# Substitutions in an antibody against the Hillarin LIM domain

A histidine lodged between closely spaced cysteines marked the site, a surface made mostly of loops on the LIM zinc-binding domain of Drosophila melanogaster Hillarin. The binder was an antibody Fv. All structures and effects on binding were computed, not measured.

Target: STCLRCSETVYQVDRVGPLKDFTFFHSGCFKCVHCGTKLTLKTYFNNQHKQDDKEVYCSSHVPKSGPG

Starting Fv: VH: QVQLVQSGAEVKKPGSSVKVSCKASGYTSDASVISWVRQAPGQGLEYLGIIIEQTGVTNYNEKFKGRVTITADKSTSTAYMELSSLRSEDTAVYYCARLNIYRDDEDLKKEVWGQGTMVTVSS VL: DVVMTQSPLSLPVTLGQPASISCRSSQSLYKEDADTQLYWFQQRPGQSPRRLIYKVSNRDSGVPDRFSGSGSGTDFTLKISRVEAEDVGVYYCMQTLYSPATFGQGTKLEIK

Predicted starting complex, target first:
């Protein structure tokens, strides 16, 4: 498996995922793409407004409306 | 080692628009956030917005009432900020900055700033 | 918007002496299970800003250890243990926990 954030191999001990579209992250890379705050499986969000966006966001920065 | 090179200074009339470019060199593929910040002469820093380069997702400071548009061209590694309906108070140096990719070792990496682009709005 | 208030706005310091800059946010930057997104930037005369401290207390790469950050909630501090000539410039705190990201007014540090 490859981490979406850093493109390096994710080993089972350090794996977060599978998430949207079979996406994985290192636990240390599992941070809001906008602001860098750490996330957990209970606090992360996917962008509901853009299907090909596999990134993860915090509640403060998850997109709330479509592209524009 | 990443560098951000911005387009040159501009002199604009009130009511017109300006589009500033920010080209990244020396980096590849990883998702990044390009932030745009301005600084009026003798004043502090003011946030305009960001773009997540890979996805085109933006977040704007609503203070600008929709006058700001931020875009990116992944094929040329260039982000753009366009500010419309210019006023004299928009006279400022405009900076782009690349935020770290927010990965495991990212907390040790330095942000990269462009050199700034002076935009002067005068009659 | 979260208002960031710095104190003092002007800070003349004798070379080799300590300096301290306060930054207060209009609402708490504490959030359970999240990092506190408080940053410090330095802008030397005629230059682009440079990040010094991220997430309250972490020094960026290449930042001398005489710089330290601390604080929580609404109250944050940047300290310089021994001011050097190269430290002249304007220092800004910034939060990015809440949109839009906002900066303090800046503190101009000068050698007296």
């Amino acid at each position: 498996s490859t981490c979406l954030r850093c493109s390096e191999t994710v080993y089972q001990v350090d794996r977060v995922g599978p998430l949207k579209d079979f996406t994985f992250f290192h636990s240390g890379c599992f941070k809001c793409v906008h602001c860098g705050t750490k996330l957990t499986l209970k606090t992360y969000f996917n962008n509901q407004h853009k299907q090909d966006d596999k990134e993860v966001y915090c509640s403060s920065h998850v997109p709330k409306s479509g592209p524009g | 080692q990443v560098q951000l090179v911005q387009s040159g200074a501009e002199v604009k009339k009130p009511g017109s628009s300006v589009k500033v470019s920010c080209k990244a060199s020396g980096y590849t593929s990883d998702a990044s956030v390009i932030s745009w910040v301005r600084q009026a002469p003798g004043q502090g820093l003011e946030y305009l917005g960001i773009i997540i380069e890979q996805t085109g997702v933006t977040n704007y400071n609503e203070k600008f009432k929709g006058r700001v548009t931020i875009t990116a061209d992944k094929s040329t590694s260039t982000a753009y900020m366009e500010l419309s309906s210019l006023r004299s108070e928009d006279t400022a140096v405009y900076y782009c900055a690349r935020l770290n990719i927010y990965r495991d070792d990212e907390d040790l990496k330095k942000e990269v700033w462009g050199q700034g682009t002076m935009v002067t709005v005068s009659s | 918007d979260v208002v960031m208030t710095q104190s003092p706005l002007s800070l003349p310091v004798t070379l080799g002496q300590p300096a301290s800059i306060s930054c207060r946010s209009s609402q708490s930057l504490y959030k359970e299970d999240a990092d506190t997104q408080l940053y410090w930037f330095q802008q030397r005369p005629g230059q682009s800003p440079r990040r010094l401290i991220y997430k309250v207390s972490n020094r960026d790469s290449g930042v001398p250890d005489r710089f330290s950050g601390s604080g929580s909630g609404t109250d944050f501090t940047l300290k310089i243990s021994r001011v050097e000539a190269e430290d002249v410039g304007v220092y800004y705190c910034m939060q990015t926990l809440y949109s839009p990201a906002t900066f303090g007014q800046g503190t101009k540090l000068e050698i007296k």

Residues are numbered sequentially along each chain. The prefixes H: and L: mark the heavy and light chains, and target residues have none. Each variant was built on and compared with the best design so far, called the template.

## Variant 1

H:Thr58→Ser with H:Asn59→Trp gave, in short, no predicted change in binding. The tryptophan kept the asparagine's packing on His34 and reached Tyr57, Pro63 and the His61 backbone, while the serine made no stable contact. Losses elsewhere, at Asp53 and Cys35, may have offset these gains.

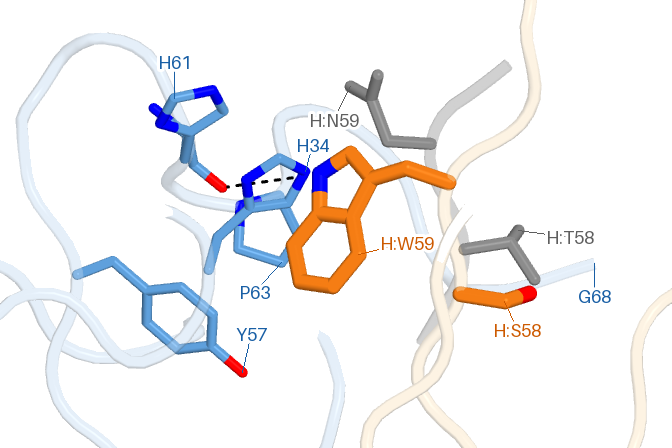
H:Asn59→Trp and H:Thr58→Ser near His34, Tyr57, His61 and Pro63, with old side chains gray, new ones orange and target residues blue. Here and below, any dashes link polar atoms that lie close in one sampled model; the text counts only contacts that most of the models share.

## Variant 2

Given H:Tyr102→Ala and L:Asp35→Glu, predicted binding stayed level. The tyrosine had covered Val33 through Gly36, whereas alanine met only Arg5. The glutamate added a hydrogen bond to Thr37, and H:Ile101 gained packing on Val33, suggesting that the ring's loss could be compensated.

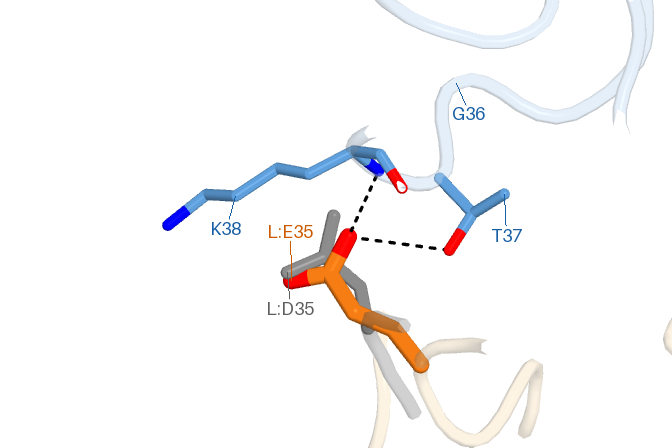
L:Asp35→Glu beside Gly36, Thr37 and Lys38.

## Variant 3

L:Asp35→His, L:Gln37→Ser, L:Thr96→Ser and L:Ser99→His were predicted to make the Fv a far weaker binder. The first three original residues had hydrogen-bonded to Cys35, Thr37, Lys38 and His61 between them. No reliable binding geometry emerged, so no single substitution could be blamed.

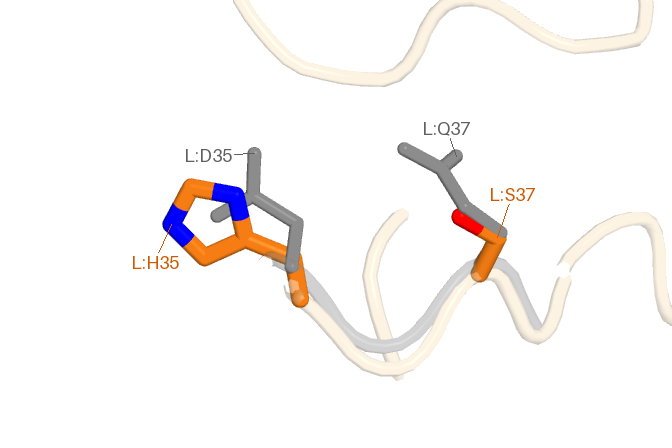
L:Asp35→His and L:Gln37→Ser, with the old binder laid onto the new pose and no target residue near enough to draw.

## Variant 4

For H:Tyr102→Leu with L:Gln37→His, the prediction was much worse binding. Both original residues had rested against Cys35, and the variant could not be placed with confidence. A rigid imidazole may have fitted poorly where glutamine had bonded to the backbone, but its effect was not separated from the leucine's.

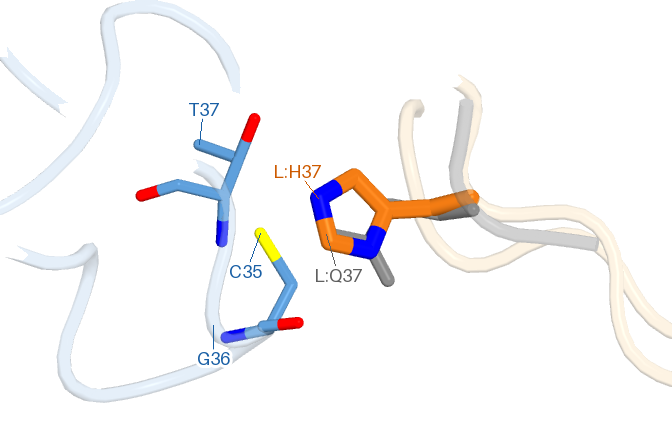
L:Gln37→His beside Cys35, Gly36 and Thr37.

## Variant 5

With H:Asp30→Tyr and H:Ile52→Phe, modelled binding dropped sharply. The aspartate had only grazed the target, but the isoleucine had packed against Val33 and Tyr57. A phenyl ring might have crowded that patch, although the complex was too uncertain to show this.

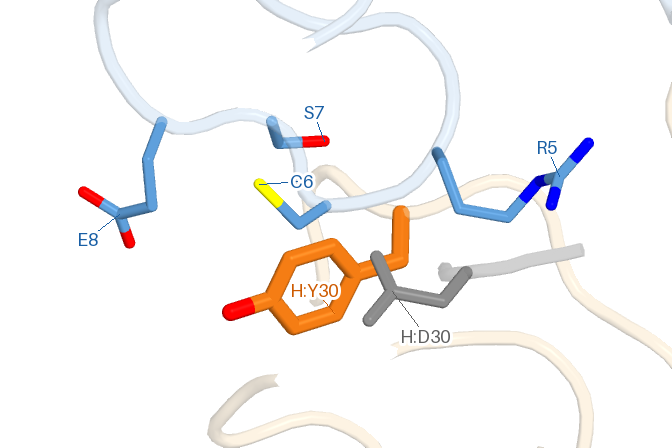
H:Asp30→Tyr near Arg5, Cys6, Ser7 and Glu8.

## Variant 6

H:Val33→Thr, H:Gln54→Arg, L:Ala34→Leu and L:Thr96→Asn rendered the Fv a stronger predicted binder, and it became the template. Where glutamine had made no lasting contact, the long, cationic arginine formed a salt bridge with Glu55 and hydrogen bonds to the Leu4 and Arg5 backbone. The threonine packed against His34, the leucine reached Cys58, and the asparagine kept a backbone bond to His61. Credit belonged to the set as a whole.

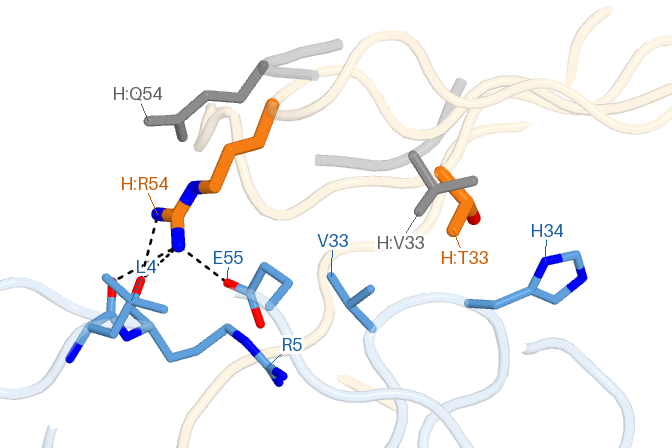
H:Gln54→Arg and H:Val33→Thr among Leu4, Arg5, Val33, His34 and Glu55.

## Variant 7

The computed verdict on H:Ala31→Ser with L:Leu97→Thr was little change. Serine exchanged packing on Arg5 for a hydrogen bond to its backbone, and the threonine's backbone bonded to Ser60. Some packing on His34 and Glu55 disappeared, perhaps cancelling the benefit.

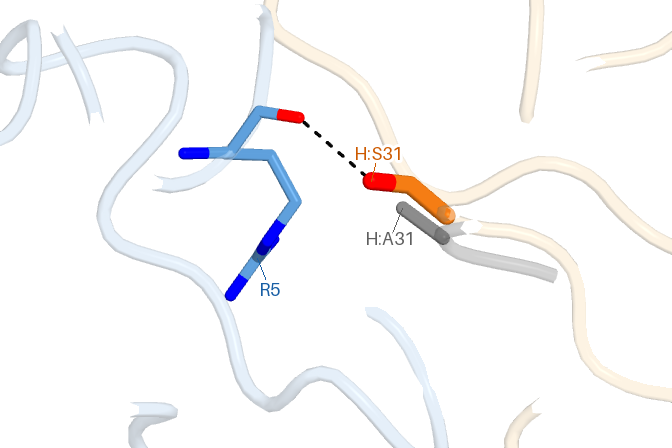
H:Ala31→Ser beside Arg5.

## Variant 8

Expected binding held steady with H:Asp30→Thr and L:Leu97→Thr. Neither residue at H:30 engaged the target consistently. L:Thr97 again bonded to Ser60, which leucine had merely brushed, while H:Arg54 lost its bonds to the target backbone.

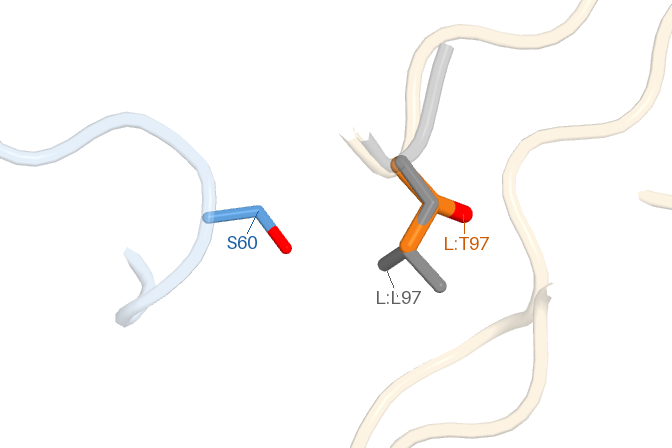
L:Leu97→Thr beside Ser60.

## Variant 9

H:Gly56→His and L:Lys55→Gln were predicted to strengthen binding, and both were carried forward. Their own contacts did not explain this: histidine found no regular partner, and glutamine gave up the lysine's bonds to the Cys35 and Gly36 backbone. Elsewhere, H:Tyr102 gained packing on Arg5 and Val33.

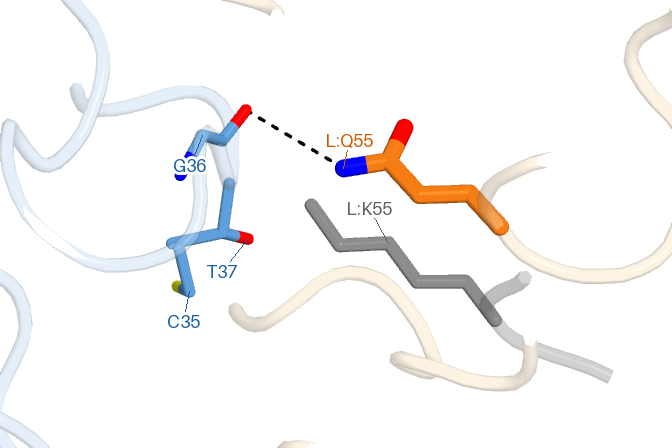
L:Lys55→Gln near Cys35, Gly36 and Thr37.

## Variant 10

For H:Asp30→Thr with L:Gln55→Lys, the prediction was slightly poorer binding. Lysine recovered the bond to Gly36, and threonine skimmed Arg5 and Ser7. The small cost may have arisen elsewhere, since H:Tyr102 lost its packing on Arg5 and Val33, and L:Asp35 its salt bridge with Lys38.

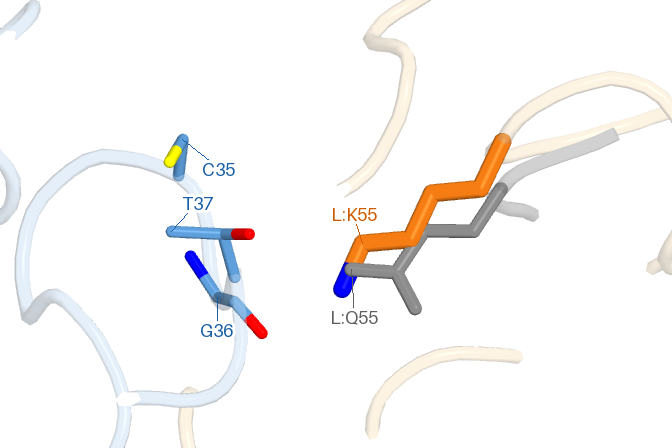
L:Gln55→Lys near Cys35, Gly36 and Thr37.

## Variant 11

Given H:Ile50→Thr, H:Arg54→Ile, H:Tyr102→Met and H:Arg103→Phe, computed binding fell steeply. The original residues had held His34, Leu4, Arg5, Val33 and Cys29. The Fv now adopted a different pose, with phenylalanine against Lys20 and Asn46, possibly because too many anchors went at once.

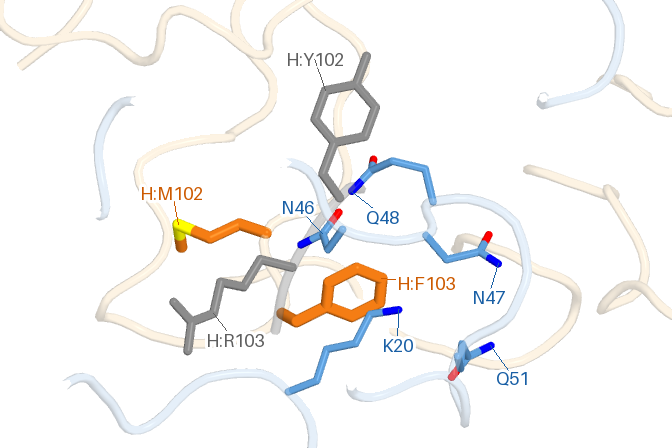
H:Arg103→Phe and H:Tyr102→Met near Lys20, Asn46 and Asn47, with the old binder laid onto the new pose.

## Variant 12

H:Tyr102→Gly and L:Gln55→Lys made the Fv a better predicted binder and the new template. Tyrosine's contacts with Arg5 and Val33 gave way to a bond from the glycine backbone to Lys31. The new lysine bonded to Cys35, Gly36 and Thr37, which glutamine had scarcely reached. Because that lysine had brought no gain in variant 10, glycine's flexibility plausibly helped, alone or together with it.

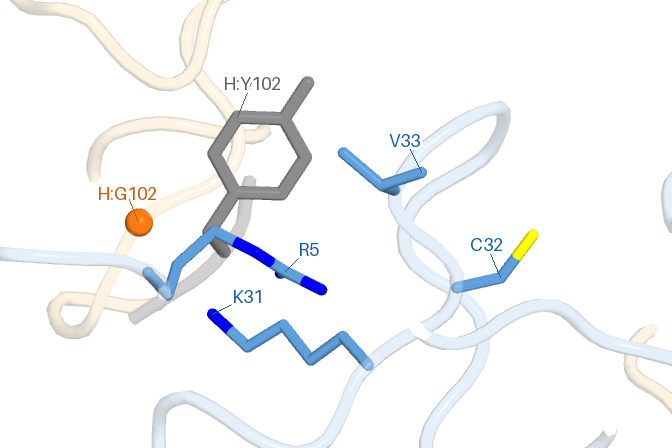
H:Tyr102→Gly among Arg5, Lys31, Cys32 and Val33.

## Variant 13

H:Ala31→Gln with L:Lys31→Leu amounted to no expected change. Glutamine kept the packing on Arg5 and added Val33 and a bond to Glu55, but H:Ile101 lost its bond to Arg5, perhaps an even trade. Both residues at L:31 only grazed Ser60.

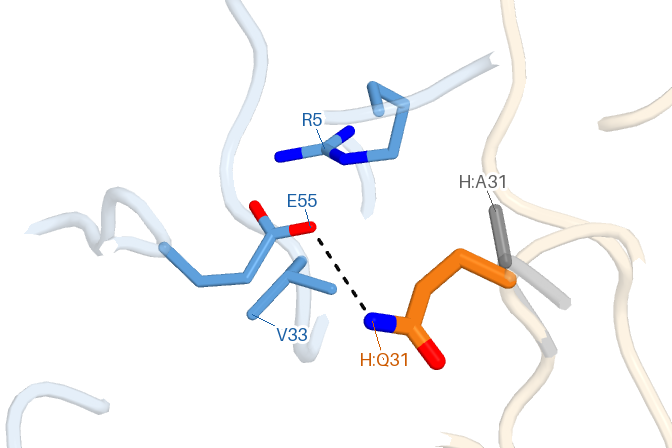
H:Ala31→Gln beside Arg5, Val33 and Glu55.

## Variant 14

With H:Arg54→Glu, H:Asp104→Trp, H:Asp105→Trp and L:Lys55→Ser, predicted binding declined greatly. Salt bridges from H:Arg54 to Glu55 and from H:Asp105 to Lys31 and Lys38 vanished, as did the hydrogen bonds of L:Lys55. Lost charge pairing probably outweighed a new backbone bond from H:Trp104 to Lys31.

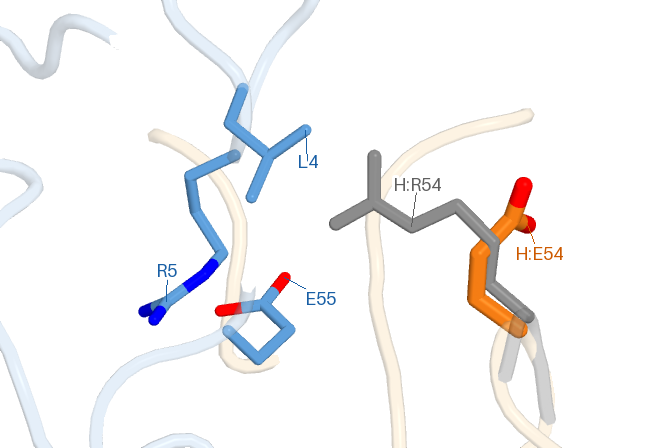
H:Arg54→Glu near Leu4, Arg5 and Glu55.

## Variant 15

H:Ala31→Ser and L:Leu97→Thr rendered the Fv slightly stronger in modelled binding, and both were kept. They preserved the existing contacts with Arg5 and Ser60, while L:Lys31 gained a bond to Ser60. The same pair had been neutral in variant 7, so its small benefit may have depended on the template.

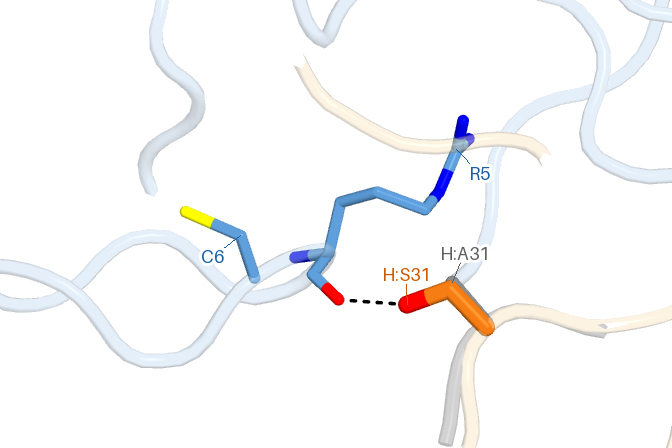
H:Ala31→Ser beside Arg5 and Cys6.

## Variant 16

The prediction for H:Arg54→Lys with L:Gln37→Thr was essentially unchanged binding. Lysine retained the positive charge and the bond to the Arg5 backbone, though not that to Leu4. Threonine still rested on Cys35 but lost Thr37 and His61, while L:Leu34 gained packing that may have compensated.

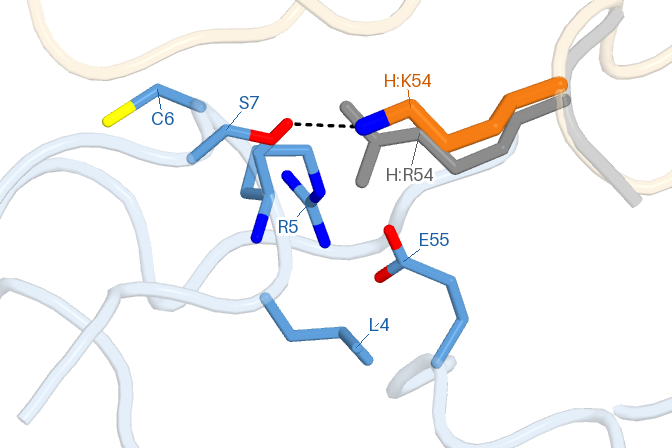
H:Arg54→Lys near Leu4, Arg5 and Glu55.

## Variant 17

Given H:Ile52→Asn and L:Thr97→Gly, expected binding dropped far below the template's. Glycine kept the backbone bond to Ser60, whereas polar asparagine lost the isoleucine's packing on Val33 and Tyr57. That loss seemed the likelier cause, although glycine could also have loosened its loop.

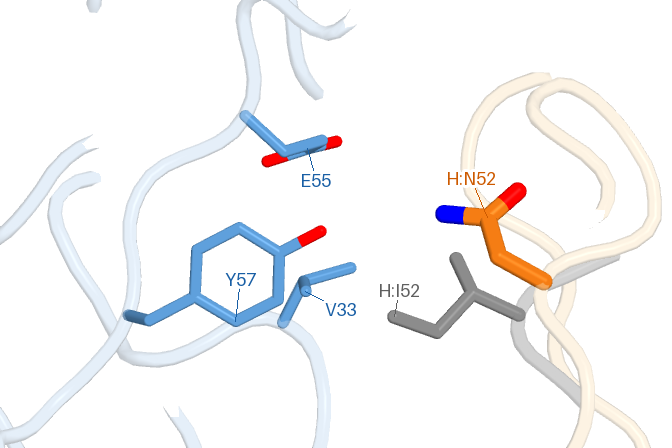
H:Ile52→Asn near Val33, Glu55 and Tyr57.

## The resulting design

Variant 15 ranked highest, with a confidently modelled interface and predicted binding far better than at the start. It carried H:Ala31→Ser, H:Val33→Thr, H:Gln54→Arg, H:Gly56→His, H:Tyr102→Gly, L:Ala34→Leu, L:Thr96→Asn and L:Leu97→Thr.

Final Fv: VH: QVQLVQSGAEVKKPGSSVKVSCKASGYTSDSSTISWVRQAPGQGLEYLGIIIERTHVTNYNEKFKGRVTITADKSTSTAYMELSSLRSEDTAVYYCARLNIGRDDEDLKKEVWGQGTMVTVSS VL: DVVMTQSPLSLPVTLGQPASISCRSSQSLYKEDLDTQLYWFQQRPGQSPRRLIYKVSNRDSGVPDRFSGSGSGTDFTLKISRVEAEDVGVYYCMQNTYSPATFGQGTKLEIK

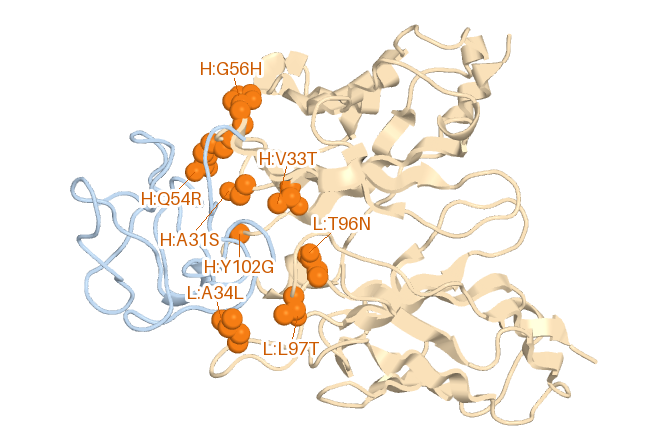
The final complex, with the target pale blue, the binder pale orange and side chains that differ from the start as orange spheres.

## What the target wanted from a binder

The predictions favored an aliphatic center, with H:Ile50 on His34, H:Ile52 on Val33 and Tyr57, and H:Ile101 along Val33 through Gly36. The neighboring H:102 needed no ring, and glycine served well.

Around this center they favored complementary charges and hydrogen bonds. A long cation at H:54 reached the Arg5 backbone, H:Arg103 paired with Asp14, and H:Asp105 with Lys31 and Lys38. Polar L:Gln37 and L:Lys55 held Cys35 through Thr37, while the backbones of L:96 and L:97 met His61 and Ser60.

The predictions disfavored variants that placed phenylalanine or asparagine at H:52, stripped or reversed the rim's charges, or changed several partners of the Cys35 to Lys38 loop together. Each warning came from combined substitutions and applied less surely to any one alone.